# Stepwise mutation of a minibinder against a Pseudomonas solute binding protein

The target was the transferrin binding protein-like solute binding protein from Pseudomonas.

Target sequence: MGFMDIGRLTAVGLAICLAMGCSSGGGGNHFRAQSDKPSGDESGDNSGGVVVPASNATAGTASGQTYVTPTGATYTLVNVTGTSMSAGNDGTLTYGSNGSNGYARYGAWYSKAHTTTEYFYTGDNPTQANQVPSSGTATYAGRAVRANTTDGVSASSGSTPVSFNVDFAAKTINGVTEERAGFSSVSMKGNINGGGFSGSATSGTAKGTFAGHFYGADAAELAGMATFAADAKQNMAFGAVKQ

Starting binder sequence: MGERVPAGYPLTDENEDVGSKLPGIVFAVADNVPDFDEQEFFRAVRAIPPEEILAMSPEELRRRLAEEMERTRRQ

Here is the predicted structure of the unmutated complex.
């Protein structure tokens, strides 16, 4: 009975359990208020992924190494060096992993039909709340992906470096992306809660939020998203590895 | 695990400008090339010098990529 809660054993439960995996249990707003409501469920350390759909769009799903688009196309997100783009008949996927052996995946899916972008992160072996270090500091480095939907056209321009400074005793996490042409730098400031983290994000004059999770032993890696409700062009997904 | 999704086109600091043009044309190429295959598409992208890709209009690039894919199939 107890080990059956891993969830990978039933395919039908996975689709509904993806909402359960990310669900707050009492919240109905899985796609908009996800950063704070899932914090309790994130401390329960389930393996469900997080998807932020385009406005008024049906969401895809993410779990483990799998992403299913809103159109039902299934992607098995193999590890890559850095980030990669894939093209399907229904959209393009830009995603990354945390190196060739990383657990986390993060990405953006641009819809051909709607000319909009959905963001996600997911991974195997999320760090359990009691396995996150309780002292010390760490620096993480990785990449953020952004698919800009300018005038209904995705400019999937790849990725930019991201870094985080984490203080496990203070339970703080601060991150920043490198500015690139077409990609305003994003700064992130937040706190660790259980195996996850959340806080505020700023991109230029846009204000938003970020959230994510640690993966692997000793919080070896992280992944997450920053979202900007008033300016979705600034949205991004990221992944990083402890240095 | 569902459909296979191979690593398609690696996005690096050196090719990000090329990569950013591809989403705007890939669907038009797919609509004009029978049995569209992303590996053939990305192979065609790599066959064109990056500076030429960046200089082409979207319409010319779409035509050039479709021609390259068809040429490769005939070999």
């Amino acid at each position: 009975m107890g080990f059956m809660d891993i969830g990978r054993l039933t395919a039908v439960g996975l689709a509904i359990c993806l909402a359960m995996g990310c669900s707050s249990g009492g919240g109905g707003n899985h796609f908009r208020a996800q950063s704070d409501k899932p914090s309790g469920d994130e401390s329960g350390d389930n393996s469900g992924g997080v998807v932020v759909p385009a406005s008024n769009a049906t969401a895809g799903t993410a779990s483990g190494q799998t992403y299913v688009t809103p159109t039902g196309a299934t992607y098995t997100l193999v590890n890559v060096t850095g980030t990669s783009m894939s093209a399907g008949n229904d959209g393009t996927l830009t995603y990354g992993s945390n190196g060739s052996n990383g657990y986390a995946r993060y990405g953006a899916w641009y819809s051909k039909a709607h000319t909009t972008t959905e963001y996600f992160y997911t991974g195997d072996n999320p760090t359990q709340a009691n396995q996150v270090p309780s002292s010390g500091t760490a620096t993480y480095a990785g990449r953020a992906v952004r698919a800009n939907t300018t005038d209904g056209v995705s400019a999937s321009s790849g990725s930019t470096p991201v870094s985080f400074n984490v203080d496990f005793a203070a339970k703080t996490i601060n991150g920043v992306t490198e500015e690139r042409a077409g990609f305003s730098s994003v700064s992130m400031k937040g706190n660790i809660n259980g195996g996850g983290f959340s806080g505020s994000a700023t991109s230029g004059t846009a204000k938003g939020t970020f959230a994510g999770h640690f993966y692997g032993a000793d919080a070896a890696e992280l992944a997450g998203m920053a979202t900007f409700a008033a300016d979705a062009k600034q949205n991004m997904a990221f992944g990083a590895v402890k240095q | 695990m569902g459909e296979r999704v191979p690593a398609g086109y690696p996005l690096t600091d050196e090719n990000e400008d090329v990569g950013s043009k591809l989403p705007g044309i890939v669907f038009a190429v797919a609509d004009n090339v029978p049995d569209f295959d992303e590996q053939e598409f990305f192979r065609a992208v790599r066959a064109i010098p990056p500076e030429e890709i960046l200089a082409m209009s979207p319409e010319e690039l779409r035509r050039r990529l479709a021609e390259e894919m068809e040429r490769t199939r005939r070999q």

All structures and binding outcomes below were predicted by computation, and none was measured.

## Step 1: V5A and F27H

Binder V5, in a loop, grazed target T76 and V78, while F27, in helix 1, lay against target G91, T92, Y110 and K112. With V5A and F27H, the modelled interface deteriorated, and the parent sequence was kept. No reliable pose emerged. Both mutations reduced nonpolar surface, so either could have been responsible.

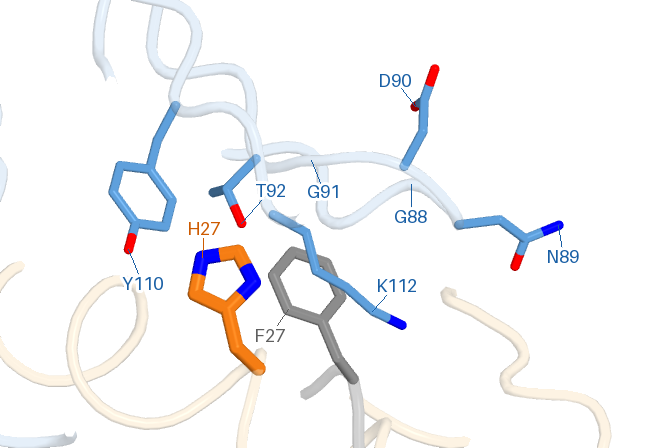
F27H is shown with the old side chain in gray, the new one in orange and target residues, including G91, T92, Y110 and K112, in blue. Each close-up shows one of several predicted models, with close polar atoms joined by dashes; the discussion ignores those that don't recur across predictions.

## Step 2: L11D and F27H

F27H was next paired with L11D. The binder's loop residue L11 hydrogen-bonded through its backbone to target T83 and rested on S84 and M85. By the model, this variant was far less likely to bind, and it was discarded. Its placement was uncertain, but the steeper decline than in step 1 suggested that aspartate suited position 11 poorly.

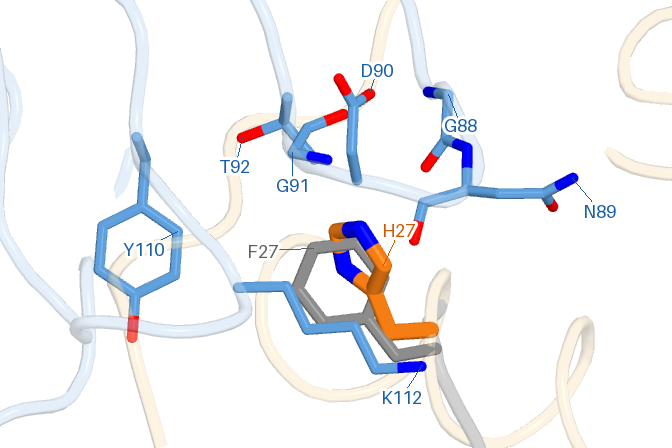
F27H is overlaid on the parent pose near target G91, T92, Y110 and K112.

## Step 3: L11N

L11N alone put a neutral amide in place of the leucine beside target T83, S84 and M85. The modelled interface deteriorated sharply, so leucine stayed. No dependable contacts were obtained. Since asparagine can make the same backbone bonds, lost hydrophobic packing was the likelier cause.

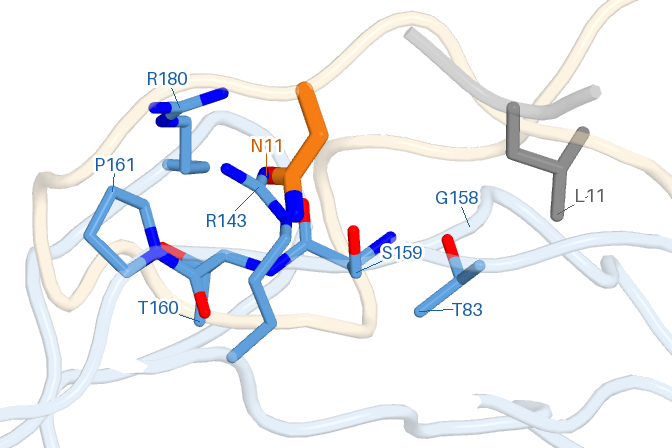
L11N is overlaid on the parent pose near target T83, R143 and S159.

## Step 4: E38M

E38M replaced a helix 2 glutamate that touched target S86 and hydrogen-bonded to the A87 backbone. Binding became much less likely in the model, and the mutation was dropped. The binder could not be placed reliably, perhaps because methionine is a poor substitute for a carboxylate as a hydrogen-bond acceptor.

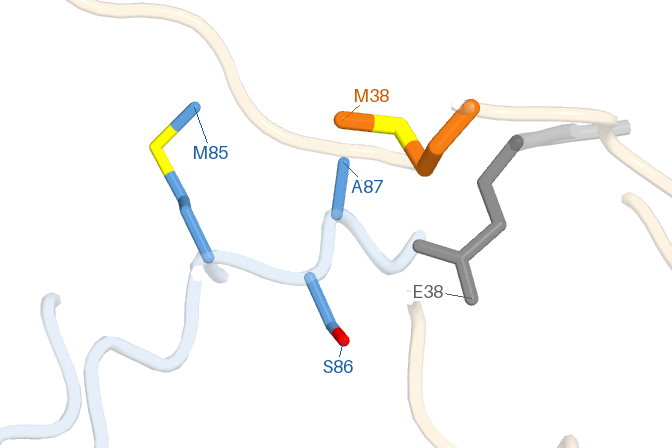
E38M is superimposed on the parent pose beside target M85, S86 and A87.

## Step 5: L11V and E16P

L11V shortened the side chain next to target S84 and M85, and E16P replaced a helix 1 glutamate salt-bridged to target R180. The pair was rejected after a large deterioration of the modelled interface, whose geometry remained unresolved. Proline removed the charge and may have distorted the helix, although poorer packing by valine could also have contributed.

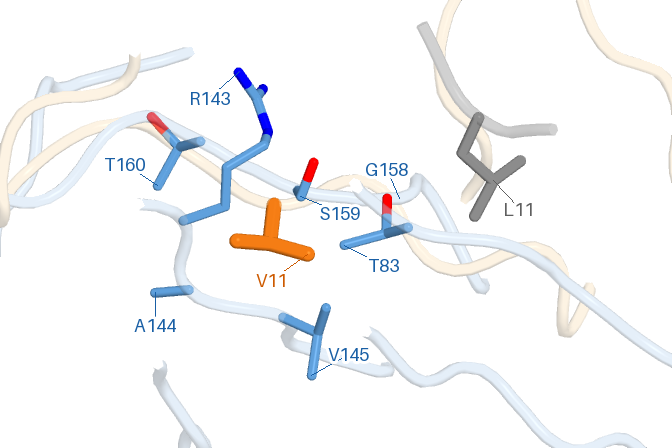
L11V is overlaid on the parent pose near target T83, R143 and V145.

## Step 6: E3N

E3N altered a binder loop residue whose backbone hydrogen-bonded to target T76. The model rated the variant far less likely to bind, and the parent sequence stood. No trustworthy pose resulted, and the original backbone contact did not explain this sensitivity to the side chain.

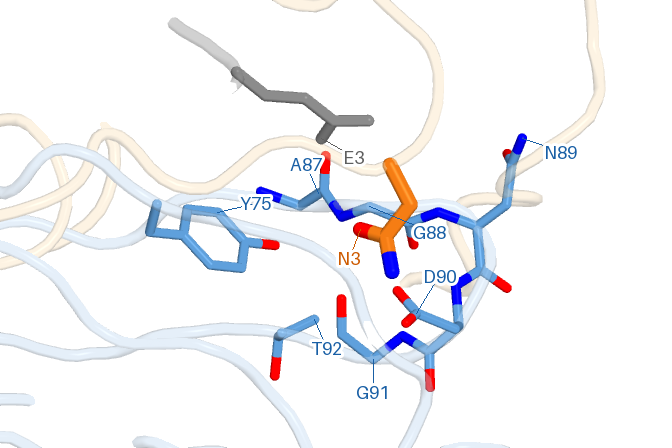
E3N is superimposed on the parent pose near target Y75, N89 and D90.

## Step 7: V26N and F42M

Binder V26, in helix 1, brushed target A87 and T92, and F42, in helix 2, covered target M85 and S86. V26N with F42M made predicted binding less likely, and neither was retained. The new contacts were uncertain. Either added polarity at position 26 or the loss of the ring at 42 may have loosened the packing.

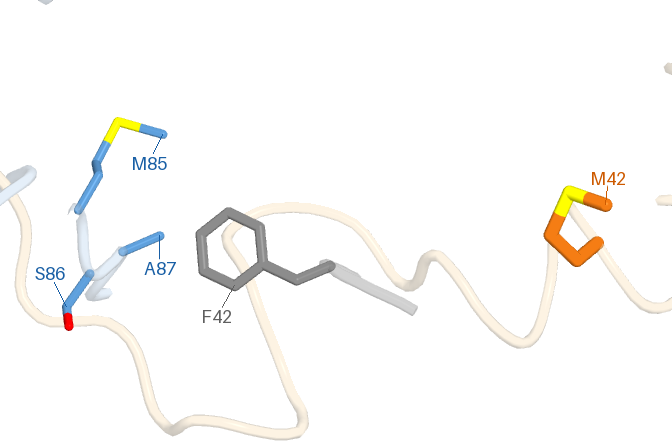
F42M is overlaid on the parent pose beside target M85, S86 and A87.

## Step 8: P23M and F27Y

P23M and F27Y both fell in helix 1, where the proline touched target M85 and S156 and the phenylalanine met target G91, T92, Y110 and K112. The modelled interface improved, and this variant became the parent sequence.

Binder M23 reached target M85, T92, Y110, A147 and S157. Binder Y27 still lay against target G91, T92 and K112 and now hydrogen-bonded to the backbone of G88, G91 and T92. Binder L22 lost contact with target M85. Methionine plausibly filled space that proline left open, while the tyrosine hydroxyl satisfied exposed backbone groups, but their contributions could not be separated.

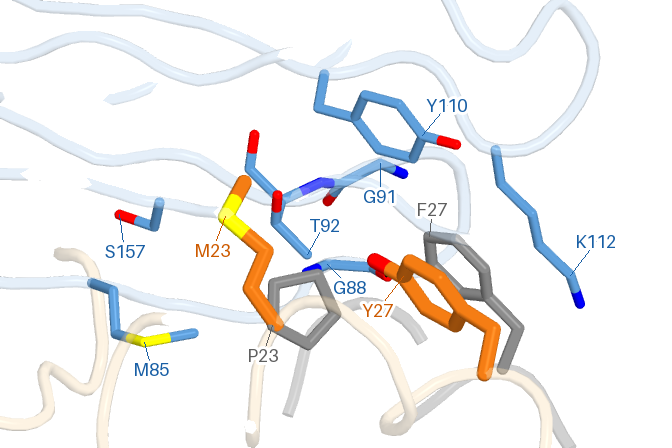
P23M and F27Y are shown with target M85, G88, G91, T92, Y110, K112 and S157.

## Step 9: D13Q and E38Y

D13Q neutralized a loop aspartate salt-bridged to target R143 and R180. E38Y replaced the glutamate that hydrogen-bonded to target S86 and the A87 backbone. Together they made binding far less likely by the model, and both were discarded. No pose was convincing. Lost charge pairing, a ring too bulky for position 38, or both may have been responsible.

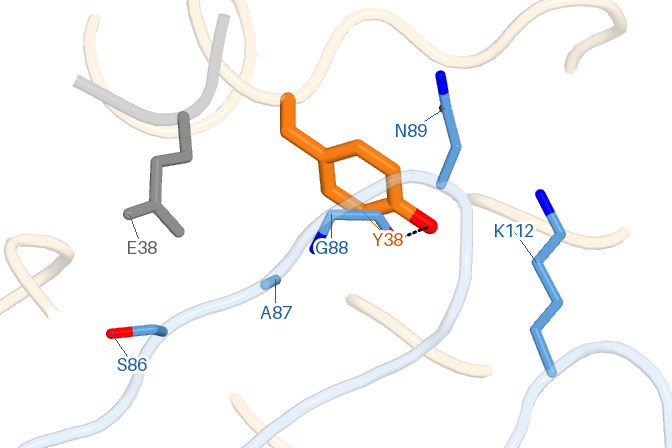
E38Y is shown near target S86, A87, G88 and K112.

## Step 10: M23F

M23F introduced a ring where methionine touched target M85, T92, Y110, A147 and S157. The model judged this variant more likely to bind, making it the parent sequence. Phenylalanine kept those partners and added target A155, although the backbone bond from binder Y9 to target S84 disappeared. A broad, rigid side chain probably filled this partly nonpolar site more fully.

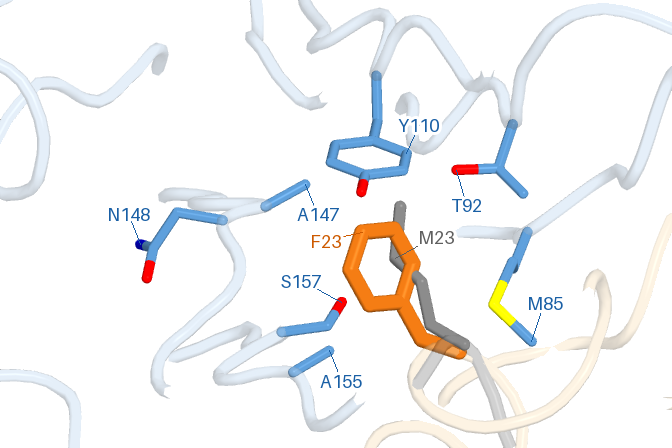
M23F is shown among target M85, T92, Y110, A147, A155 and S157.

## Step 11: G8L and D13E

G8L added a side chain in binder strand 1, where glycine skimmed target S84, M85 and S86. D13E lengthened the acidic residue paired with target R143 and R180. The modelled interface improved, and both mutations entered the parent sequence.

Binder L8 rested on target S86, whereas E13 lost the salt bridges and only grazed target S159. Binder Y9 regained its bond to target S84 and packed against M85, and the binder's L11 backbone bonded to target R143. Binder L11 stopped packing against target T83, F23 left target M85, and S20 lost its bond to the target S157 backbone. Better seating of the strand may have outweighed these losses, though neither mutation was tested alone.

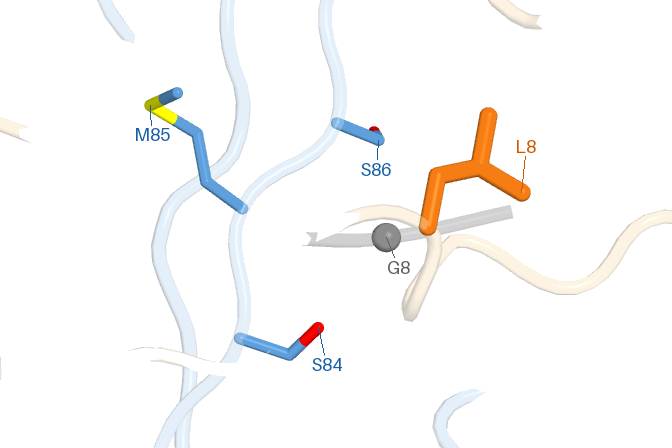
G8L is shown beside target S84, M85 and S86.

## Step 12: P6L and F23Y

P6L changed a loop proline nestled against target Y75, L77, L93 and Y95. F23Y added a hydroxyl to the ring contacting target T92, Y110, A147, N148 and S154 to S156. The modelled interface deteriorated greatly, and the pair was dropped. With no reliable pose, a loosened loop and a poorly accommodated hydroxyl both remained possible explanations.

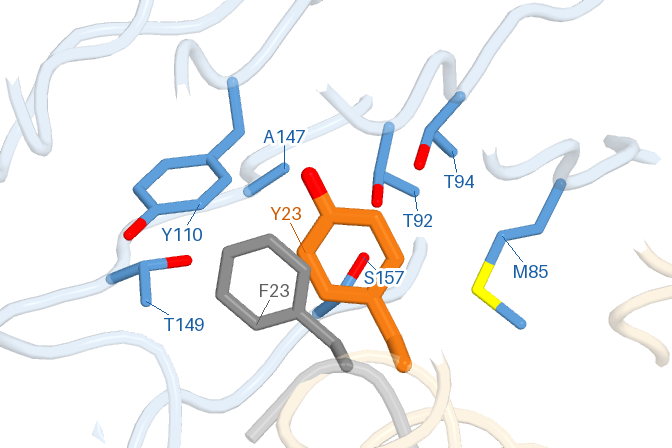
F23Y is shown among target M85, T92, Y110, A147 and T149.

## Step 13: F23W

F23W alone enlarged the same ring beside target T92, Y110 and A147. Predicted binding became far less likely, so phenylalanine was retained. Tryptophan kept target T92, Y110, A147, S154 and S156, gained T94, and lost N148 and A155. Binder E38 also gained a hydrogen bond to target S86. The larger ring may have fitted awkwardly, but these modest contact changes did not explain the size of the decline.

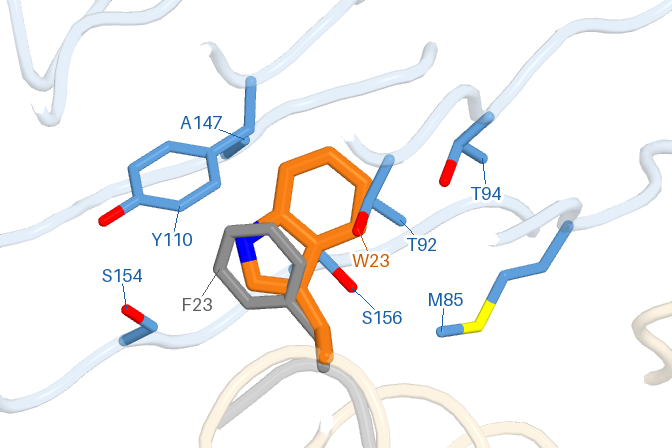
F23W is shown among target T92, T94, Y110, A147, S154 and S156.

## Step 14: L11D and Y27H

L11D placed a charge beside target S84 and M85, while Y27H replaced the tyrosine bonded to the target backbone at G88, G91 and T92. By the model, the variant was much less likely to bind, and it was set aside. Its contacts were unresolved. Histidine may have been too short to reach that backbone, and the result matched every earlier loss of L11.

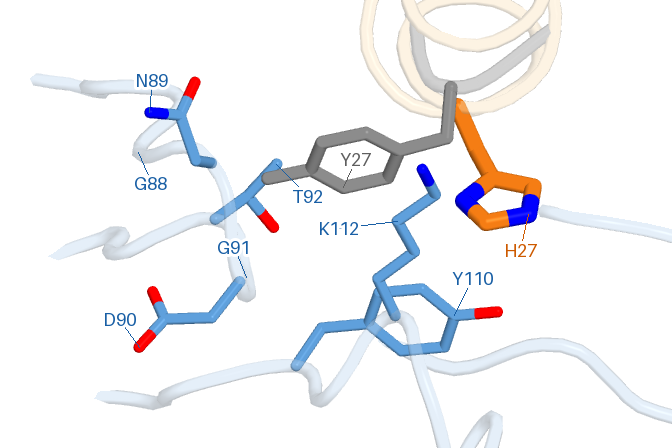
Y27H is overlaid on the parent pose near target G88, G91, T92, Y110 and K112.

## Step 15: Y9T and P10E

Y9T and P10E altered binder strand 1. The tyrosine bonded through its backbone to target S84 and M85 and leaned on M85, while the proline lightly touched target T83 and S84. A severe deterioration of the modelled interface left the parent sequence unchanged. No pose was dependable, but reduced packing or an altered strand shape could have disrupted the backbone pairing.

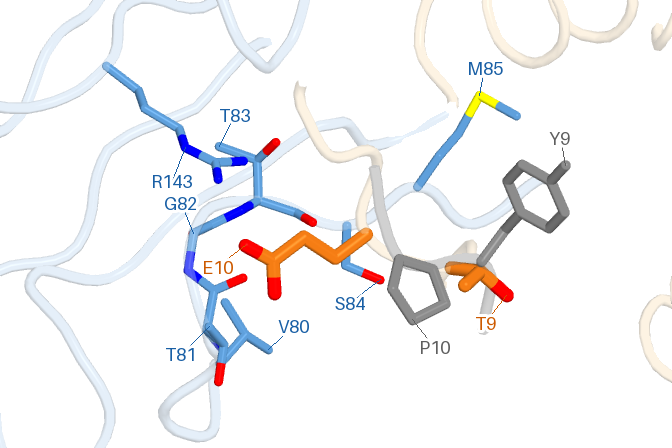
Y9T and P10E are superimposed on the parent pose near target T83, S84 and M85.

## Step 16: E16M

E16M replaced the helix 1 glutamate that now hydrogen-bonded to target S157, G158 and S159 and lay against R180. The model found binding far less likely, and glutamate stayed. The variant's position was uncertain, probably because methionine could not sustain this polar network.

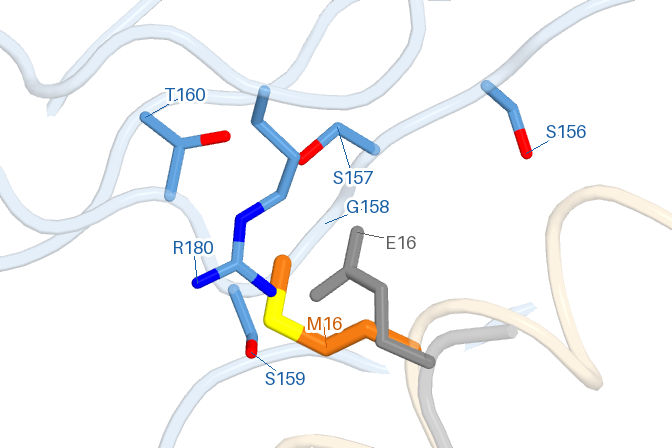
E16M is overlaid on the parent pose near target S157, G158, S159 and R180.

## Final design and predicted preferences

The best design came from step 11 and carried G8L, D13E, P23F and F27Y. By the model, it was far more likely to bind than the starting design.

Final binder sequence: MGERVPALYPLTEENEDVGSKLFGIVYAVADNVPDFDEQEFFRAVRAIPPEEILAMSPEELRRRLAEEMERTRRQ

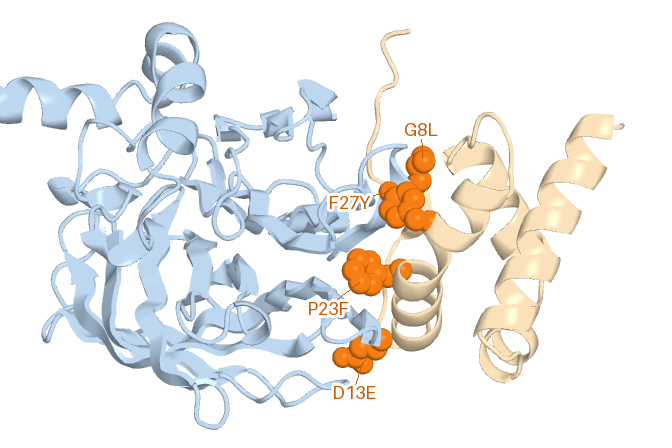
The final complex is shown with the target in pale blue, the binder in pale orange and side chains that differ from the start as orange spheres.

The predictions favored phenylalanine at binder position 23, against target T92, Y110 and A147, and tyrosine at 27, bonding to the target backbone around G91. They also favored backbone pairing with target T83 and M85 through binder L11 and Y9, with L8 alongside. Glutamates at binder positions 16 and 38 suited target S157 to S159 and the A87 backbone, respectively. Binder P6 and F42 supplied nonpolar packing, though neither was mutated alone, and the unmutated D31 paired with target K112. The salt bridges at binder position 13 appeared dispensable, at least alongside G8L.

Within the binder, the predictions disfavored tryptophan at 23, methionine at 16 or 38, and asparagine at 3 or 11. Histidine at 27 and aspartate or valine at 11 also accompanied poorer predicted binding, but were tested only in combination with other mutations.